The starting design is a 124-residue nanobody that sets all three of its CDR loops against a mostly helical face of its target, a type II toxin-antitoxin system RelE/ParE family toxin from Longimicrobium sp. Every structure and effect described here is a structural model's prediction, plausible but never measured.

Target sequence: MAHRLIWSTRATADLQRIAQYIKRDSAATAEIVLTKVTGLVRRLQRFPLSGRIVPEWEQVAYREIIVYDYRIIYKVGLDTASIITIMHARRRFPKRPPRVRFPS

Starting nanobody: EVQLVESGGGLVRAGGSLRLSCAASLRFFSDPLRSIGWFRQDPGKEREFVAAIARQINFTSYPDSVKGRFTISKDNARNAVYLQMNNLKPEDTAVYYCAVSDIVSIRSGTYDYWGQGTQVTVSS

Co-folded model of the target and the binder:
């Protein structure tokens, strides 16, 4: 049974910012990155445990997939996969999972 | 269930304009990170990408053949997406399809939901 995929408002804004940044140099590259990111995230509906557990945090429900230089952070629930944030892999990692909002 | 209905096709002289509409059942366009695309097809050919929009990240994409002439836009209040086609050429003659994907893409194979199509004919 597939998990329901939910994007937080923060994760959506992160992806938008990343795409716009790349697009300034290459629209074709921005499309490739967006296709790869959204395609990998869609696969979490069938394979929610495919990302590795976020090693920096104690809560095992938080997982990540890494694509290019980005960490896609998500939380696995009973029947959901919630995309929490997308951050550059070289950024300082927060000590605790960020609190995020989801669109109603 | 998702249903997509295209409208606005027709016959127009070269240099003219048309506006195609794609309406979806339910509040389909409020879902995050869905990509809506327009494709066109001549008989016996594969579908050609024309325009795409990923609404939540303000992403639009066009091939060079229509860039500057075609504009994709959305109307959240009407739950609809539009394709404004200006300076039409006979080469733009085709059946135009609206389609939706759960990933951002310009490739027709990634689109899961398709409308029935609307004919656009551009005469010399």
């Amino acid at each position: 049974m597939a998990h329901r995929l939910i994007w937080s408002t923060r994760a959506t804004a992160d992806l938008q910012r990343i795409a716009q940044y790349i697009k300034r140099d290459s629209a074709a590259t921005a499309e490739i990155v967006l296709t790869k990111v959204t395609g990998l995230v869609r696969r979490l509906q069938r394979f929610p445990l495919s990302g590795r557990i976020v090693p920096e945090w104690e809560q095992v429900a938080y997982r990540e997939i890494i694509v290019y230089d980005y960490r896609i952070i998500y939380k696995v629930g009973l029947d959901t996969a919630s995309i929490i944030t997308i951050m550059h892999a070289r950024r300082r990692f927060p000590k605790r999972p960020p609190r995020v909002r989801f669109p109603s | 269930e998702v249903q997509l209905v295209e409208s606005g096709g027709g016959l127009v002289r070269a240099g003219g304009s048309l506006r195609l509409s794609c309406a979806a059942s339910l509040r389909f366009f409020s879902d995050p990170l869905r990509s809506i695309g327009w494709f066109r097809q001549d008989p016996g050919k594969e579908r050609e990408f024309v325009a795409a929009i990923a609404r939540q990240i303000n992403f639009t994409s066009y091939p060079d053949s229509v860039k500057g002439r075609f504009t994709i836009s959305k109307d959240n209040a009407r739950n609809a997406v539009y394709l404004q086609m200006n300076n039409l050429k006979p080469e733009d003659t085709a059946v135009y399809y609206c389609a939706v994907s759960d990933i951002v893409s310009i490739r027709s194979g990634t689109y899961d939901y398709w409308g029935q199509g609307t004919q656009v004919t551009v005469s010399s």

Residues are numbered sequentially along each chain, not by an antibody scheme. In CDR1, P32 and L33 lie against the target's strand residue W7, and L33 also reaches the target's L15. In CDR2, I57 meets the target's L15, Q16 and L34, while F59 covers its E31 and L34. CDR3 follows the helix from the target's E31 to R42, with backbone hydrogen bonds from V104 and a salt bridge from D112. Each variant makes one edit to the incumbent, the best design so far, and is compared with it.

The first variant changes I to L at position 106, in CDR3, and the predicted effect on binding is neutral. Both side chains rest against the target's E31. They are isomers, and this contact seems indifferent to where the branch falls. The incumbent keeps I106.

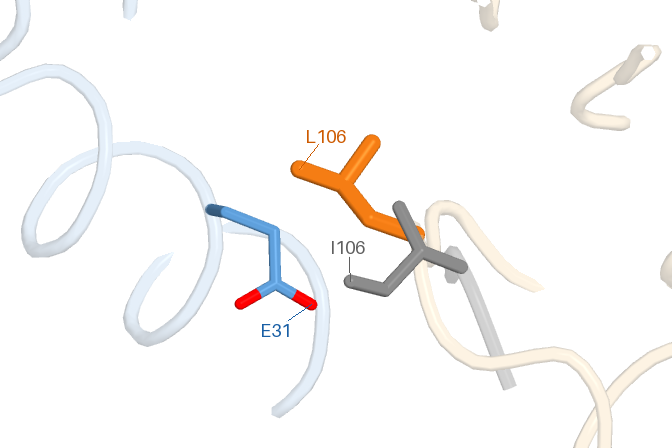
I to L at position 106 beside the target's E31, with the old side chain gray, the new one orange and target residues blue. These views use one predicted model apiece and draw its polar contacts as dashes; the text counts only contacts that most of the models share.

Here is the call for I to M at position 57, in CDR2: predicted binding is down. I57 sits among the target's L15, Q16 and L34, whereas the variant has no reliable placement. Methionine is also hydrophobic, so its longer, unbranched shape is the likely problem.

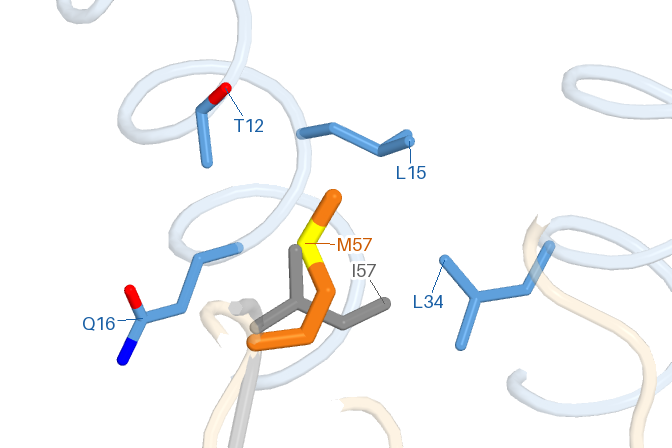
I to M at position 57, with the target's T12, L15, Q16 and L34.

Changing F to V at position 59, also in CDR2, compromises predicted affinity. The ring lies across the target's E31 and L34, and with valine the model cannot settle on a binding arrangement. A short side chain probably cannot span the same surface.

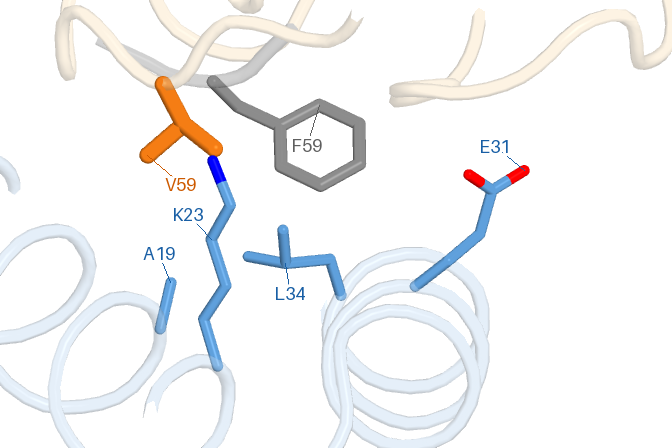
F to V at position 59, with the target's A19, K23, E31 and L34.

With the incumbent as the baseline, F to S at position 59 lowers predicted affinity. The docking again becomes uncertain. Serine is small and polar, and presumably leaves the target's L34 without the nonpolar cover the ring provides.

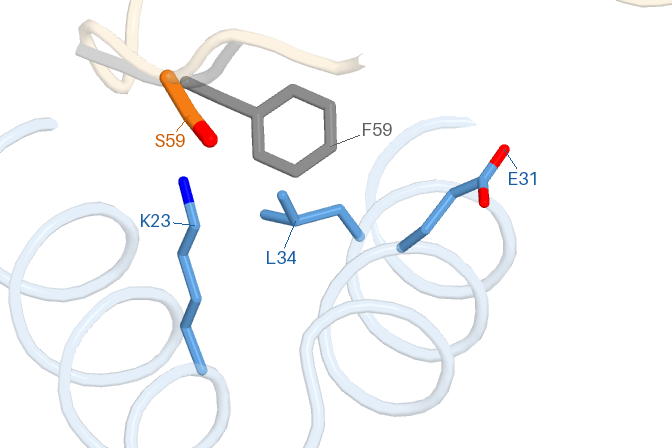
F to S at position 59, laid onto the earlier design's pose, with the target's K23, E31 and L34.

For I to S at position 57, the computed verdict on binding is unfavorable. No dependable pose emerges. A small hydroxyl-bearing side chain is likely a poor substitute for isoleucine against the target's L15 and L34.

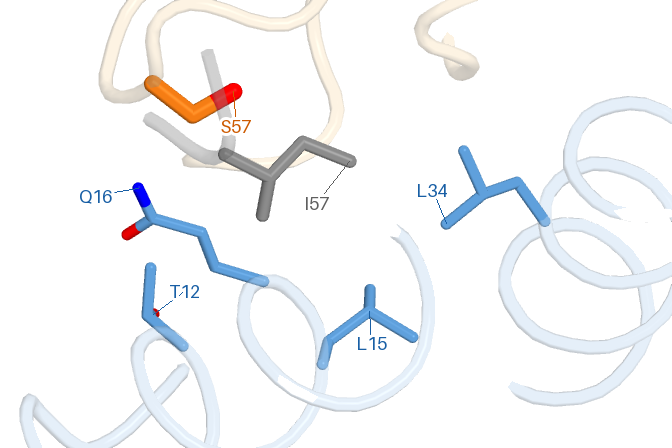
I to S at position 57, laid onto the earlier design's pose, with the target's T12, L15, Q16 and L34.

The call for I to L at position 57 is that predicted binding is flat. Leucine keeps the contacts with the target's L15, Q16 and L34 and adds a backbone hydrogen bond to Q16. Meanwhile CDR3 loosens: D102 and D112 let go of the target's R42, and I103 of its T38. A branched hydrophobe of this size seems to suit the site, but I57 stays.

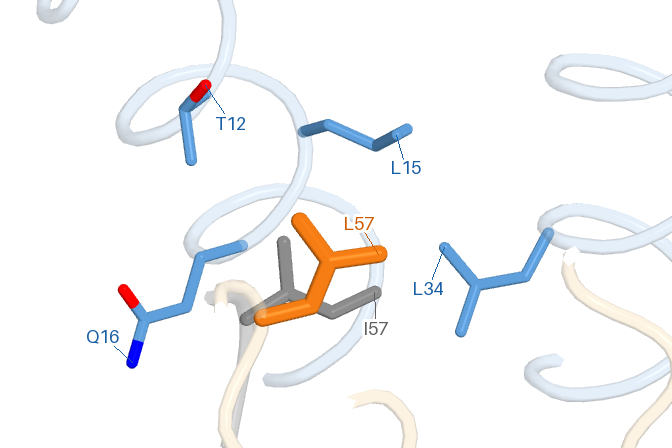
I to L at position 57, with the target's T12, L15, Q16 and L34.

Changing D to Q at position 102, in CDR3, spares predicted affinity. Glutamine stays against the target's R42 and adds a backbone hydrogen bond to it. Elsewhere the binder gains hydrogen bonds to the target's Q20 and K23 and a contact with T35, while F59, I103 and V104 each give up some packing. These shifts may cancel, and the edit is not kept.

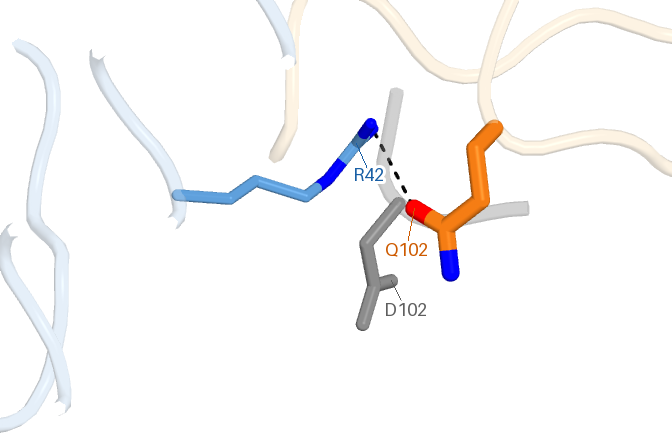
D to Q at position 102, with the target's R42.

Relative to the incumbent, D to Y at position 112, in CDR3, raises predicted affinity. The salt bridge to the target's R42 disappears, and tyrosine finds no lasting partner on the target. Over in CDR2, N58 gains a backbone hydrogen bond to the target's Q20. The local contacts do not explain the gain, though an exposed salt bridge is often worth little because water competes for both charges. This variant becomes the incumbent, and later comparisons start from its somewhat shifted contacts.

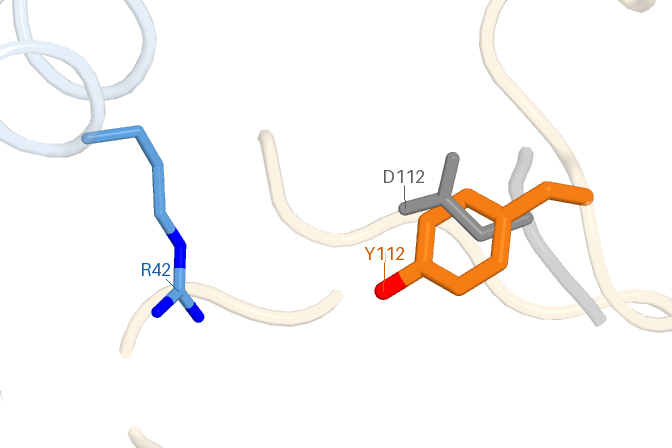
D to Y at position 112, with the target's R42.

For I to G at position 57, the predicted effect on binding is strongly unfavorable. The model finds no convincing complex. Glycine removes the side chain that meets the target's L15, Q16 and L34, and it may also make the loop floppier.

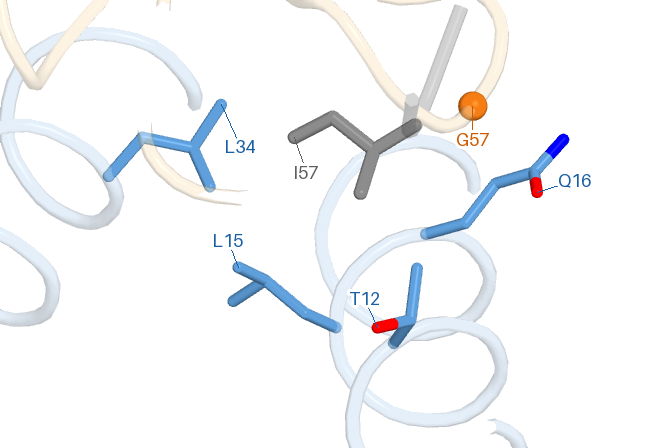
I to G at position 57, laid onto the earlier design's pose, with the target's T12, L15, Q16 and L34.

Here is the call for D to N at position 102: predicted binding is down. In this incumbent D102 only grazes the target's R42, as does asparagine, and V104 picks up a contact with the target's E31. Losing the charge might matter, but uncharged glutamine is tolerated in the starting design, so the cause is unclear.

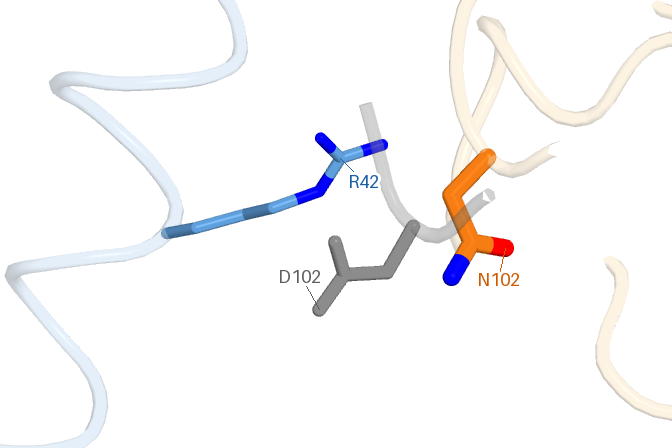
D to N at position 102, with the target's R42.

Changing D to Y at position 102 severely compromises predicted affinity. A marginal contact with the target's R42 gives way to a complex the model cannot place with confidence. The bulky ring may not fit here, or may disturb the shape of CDR3.

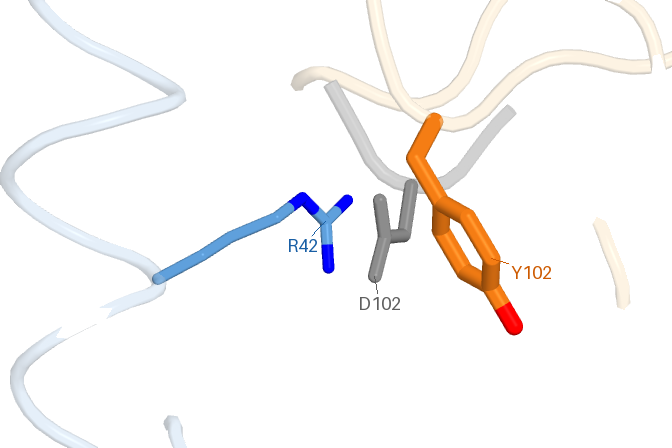
D to Y at position 102, with the target's R42.

Against the incumbent, D to P at position 102 lowers predicted affinity. This happens even though a backbone hydrogen bond to the target's R42 replaces the glancing contact. Proline restricts the backbone, which may cost the loop more than the bond returns. D102 stays.

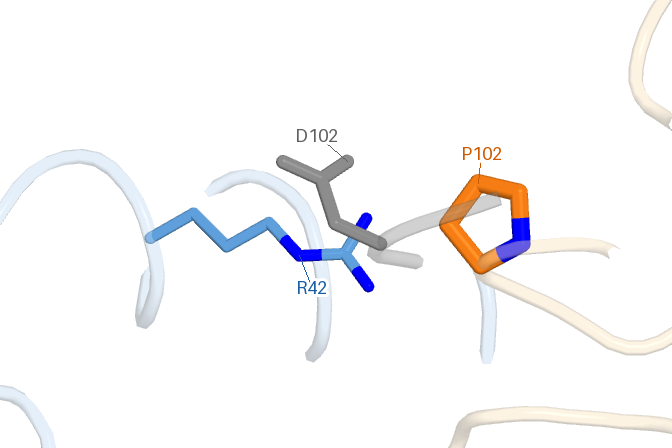
D to P at position 102, with the target's R42.

For L to V at position 33, in CDR1, the computed verdict on binding is neutral. L33 now touches the target's W7, T38, V41 and R42, bridging strand and helix. Valine reaches only T38, while the binder's V104 gains the target's E31. A smaller hydrophobe is apparently enough here, but the incumbent retains leucine.

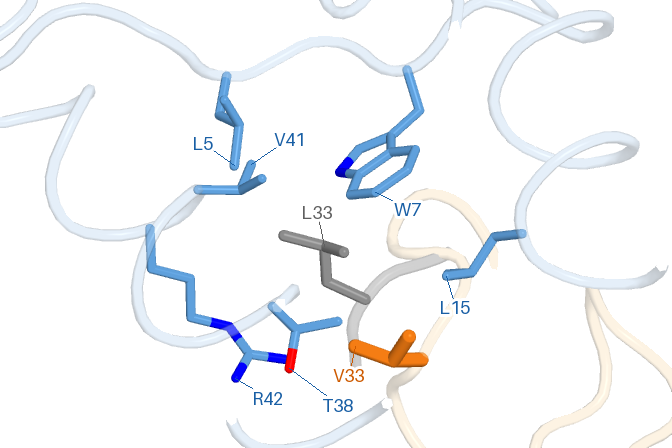
L to V at position 33, with the target's L5, W7, L15, T38, V41 and R42.

The call for F to E at position 59 is that predicted binding is sharply down. In the incumbent the ring nestles among the target's A19, K23, A30, E31 and L34, and the variant has no trustworthy pose. Glutamate would bring a negative charge into a largely nonpolar site beside E31, a cost that nearby K23 apparently cannot offset.

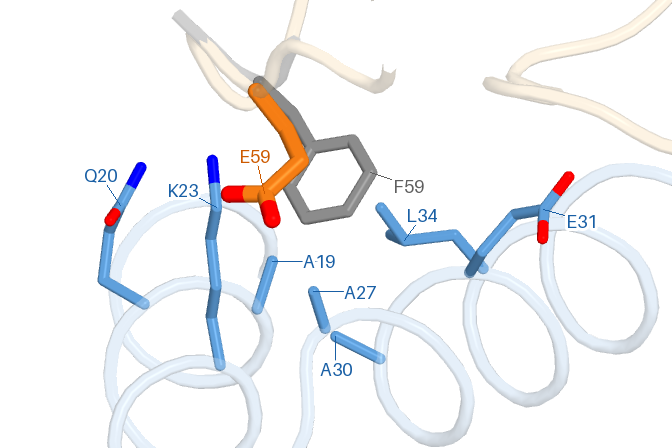
F to E at position 59, laid onto the earlier design's pose, with the target's A19, Q20, K23, A27, A30, E31 and L34.

Changing R to E at position 34, in CDR1, compromises predicted affinity. The binder's R34 sits close to the target's R42, so reversing its charge should in principle relieve a repulsion. Yet glutamate hardly reaches R42, and the contacts leave the loss unexplained. The arginine may help support the binder's own loops.

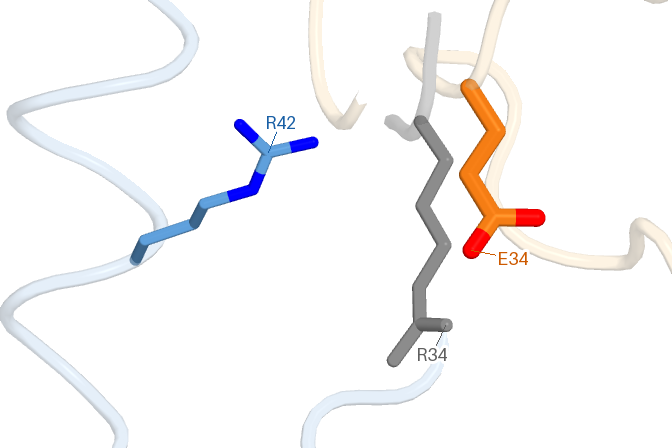
R to E at position 34, with the target's R42.

With the incumbent as the baseline, L to K at position 33 greatly lowers predicted affinity. The model no longer docks the binder reliably. Lysine would put a positive charge against the target's nonpolar W7 and V41 and next to its R42. Since valine is tolerated, charge seems a likelier cause than the loss of leucine's particular contacts.

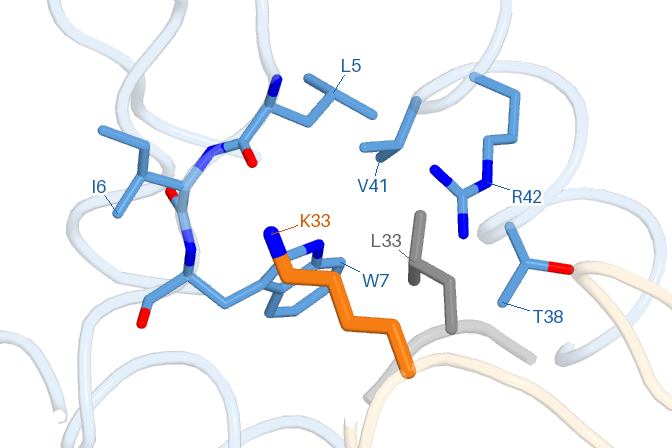
L to K at position 33, laid onto the earlier design's pose, with the target's L5, I6, W7, T38, V41 and R42.

For V to F at position 104, in CDR3, the predicted effect on binding is favorable. In the incumbent, valine touches only the target's T38. Phenylalanine reaches its E31 and L34, and the backbone hydrogen bonds to T35 and T38 seen in the starting design return. The larger side chain plausibly seats the loop more firmly on the helix. CDR2 adjusts too: I57 gains a backbone hydrogen bond to the target's Q16, N58 loses its bond to Q20, and S61 replaces F59 against E31. This variant becomes the incumbent.

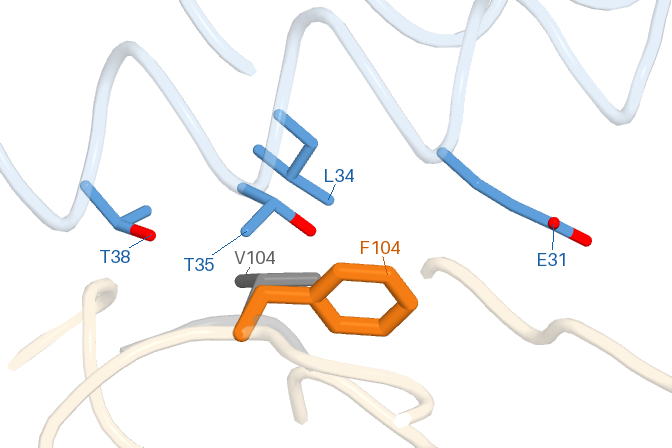
V to F at position 104, with the target's E31, L34, T35 and T38.

Here is the call for F to Y at position 59: predicted binding is down. Both rings contact the target's A19, K23, A30 and L34, so the contacts alone give no reason. The added hydroxyl may be crowded, or shielded from water without a hydrogen-bonding partner. F59 stays.

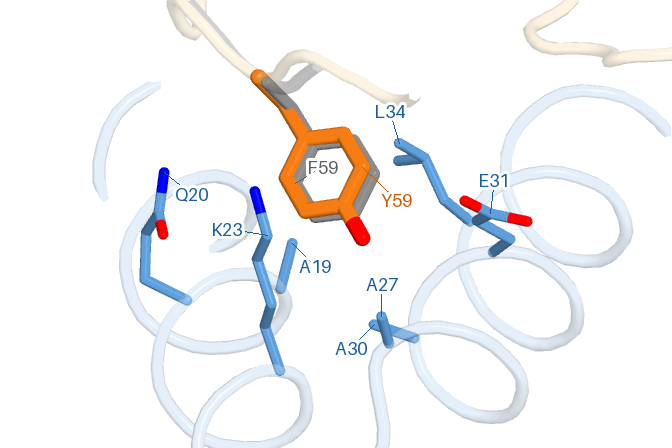
F to Y at position 59, with the target's A19, Q20, K23, A27, A30, E31 and L34.

Changing Q to L at position 56, in CDR2, boosts predicted affinity. Glutamine merely brushes the target's T12, whereas leucine settles against both T12 and W7, probably burying more nonpolar surface. The backbone hydrogen bond to the target's Q16 passes from I57 to N58, and F59 regains the target's E31. This edit is kept.

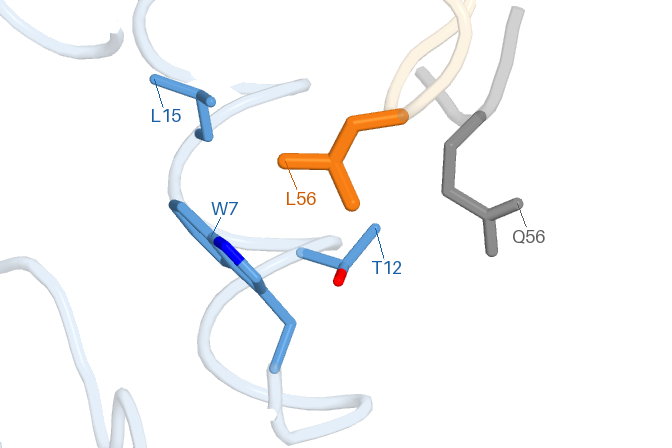
Q to L at position 56, with the target's W7, T12 and L15.

The best design overall therefore carries D to Y at position 112, V to F at position 104 and Q to L at position 56. It is predicted to bind far better than the start, and its interface is modelled with confidence.

Final nanobody: EVQLVESGGGLVRAGGSLRLSCAASLRFFSDPLRSIGWFRQDPGKEREFVAAIARLINFTSYPDSVKGRFTISKDNARNAVYLQMNNLKPEDTAVYYCAVSDIFSIRSGTYYYWGQGTQVTVSS

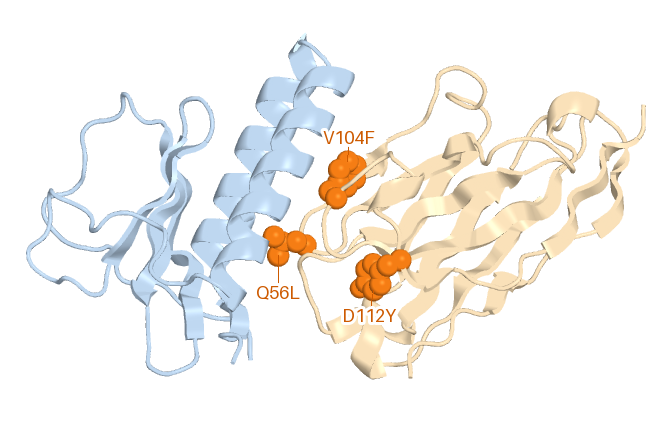
The whole final complex, with the target pale blue, the binder pale orange and the side chains that differ from the start as orange spheres.

Against this target, the predictions favor well-fitted hydrophobic side chains around its L34 and W7. Binder positions 57, 59 and 104 converge on L34. Position 57 wants isoleucine or leucine, position 59 prefers phenylalanine to every alternative tried, and position 104 does better with phenylalanine than valine. Near W7, leucine is favored at position 56, while position 33 accepts leucine or valine. Hydrogen bonds involving the backbone, from CDR2 to the target's Q16 and K23 and from CDR3 to its T35 and T38, complete this core.

Charge pairing is a less dependable guide. In the final model the binder's D31 forms a salt bridge with the target's R42, but position 112 does better with tyrosine than with a bridging aspartate, and position 34 does better with arginine than glutamate. Position 102 is best left as aspartate, with glutamine tolerated in the starting design. The predictions argue against small side chains at 57 or 59, methionine at 57, and asparagine or proline at 102. They argue most strongly against glycine at 57, tyrosine at 102, and charges in the nonpolar sites, namely lysine at 33 and glutamate at 59.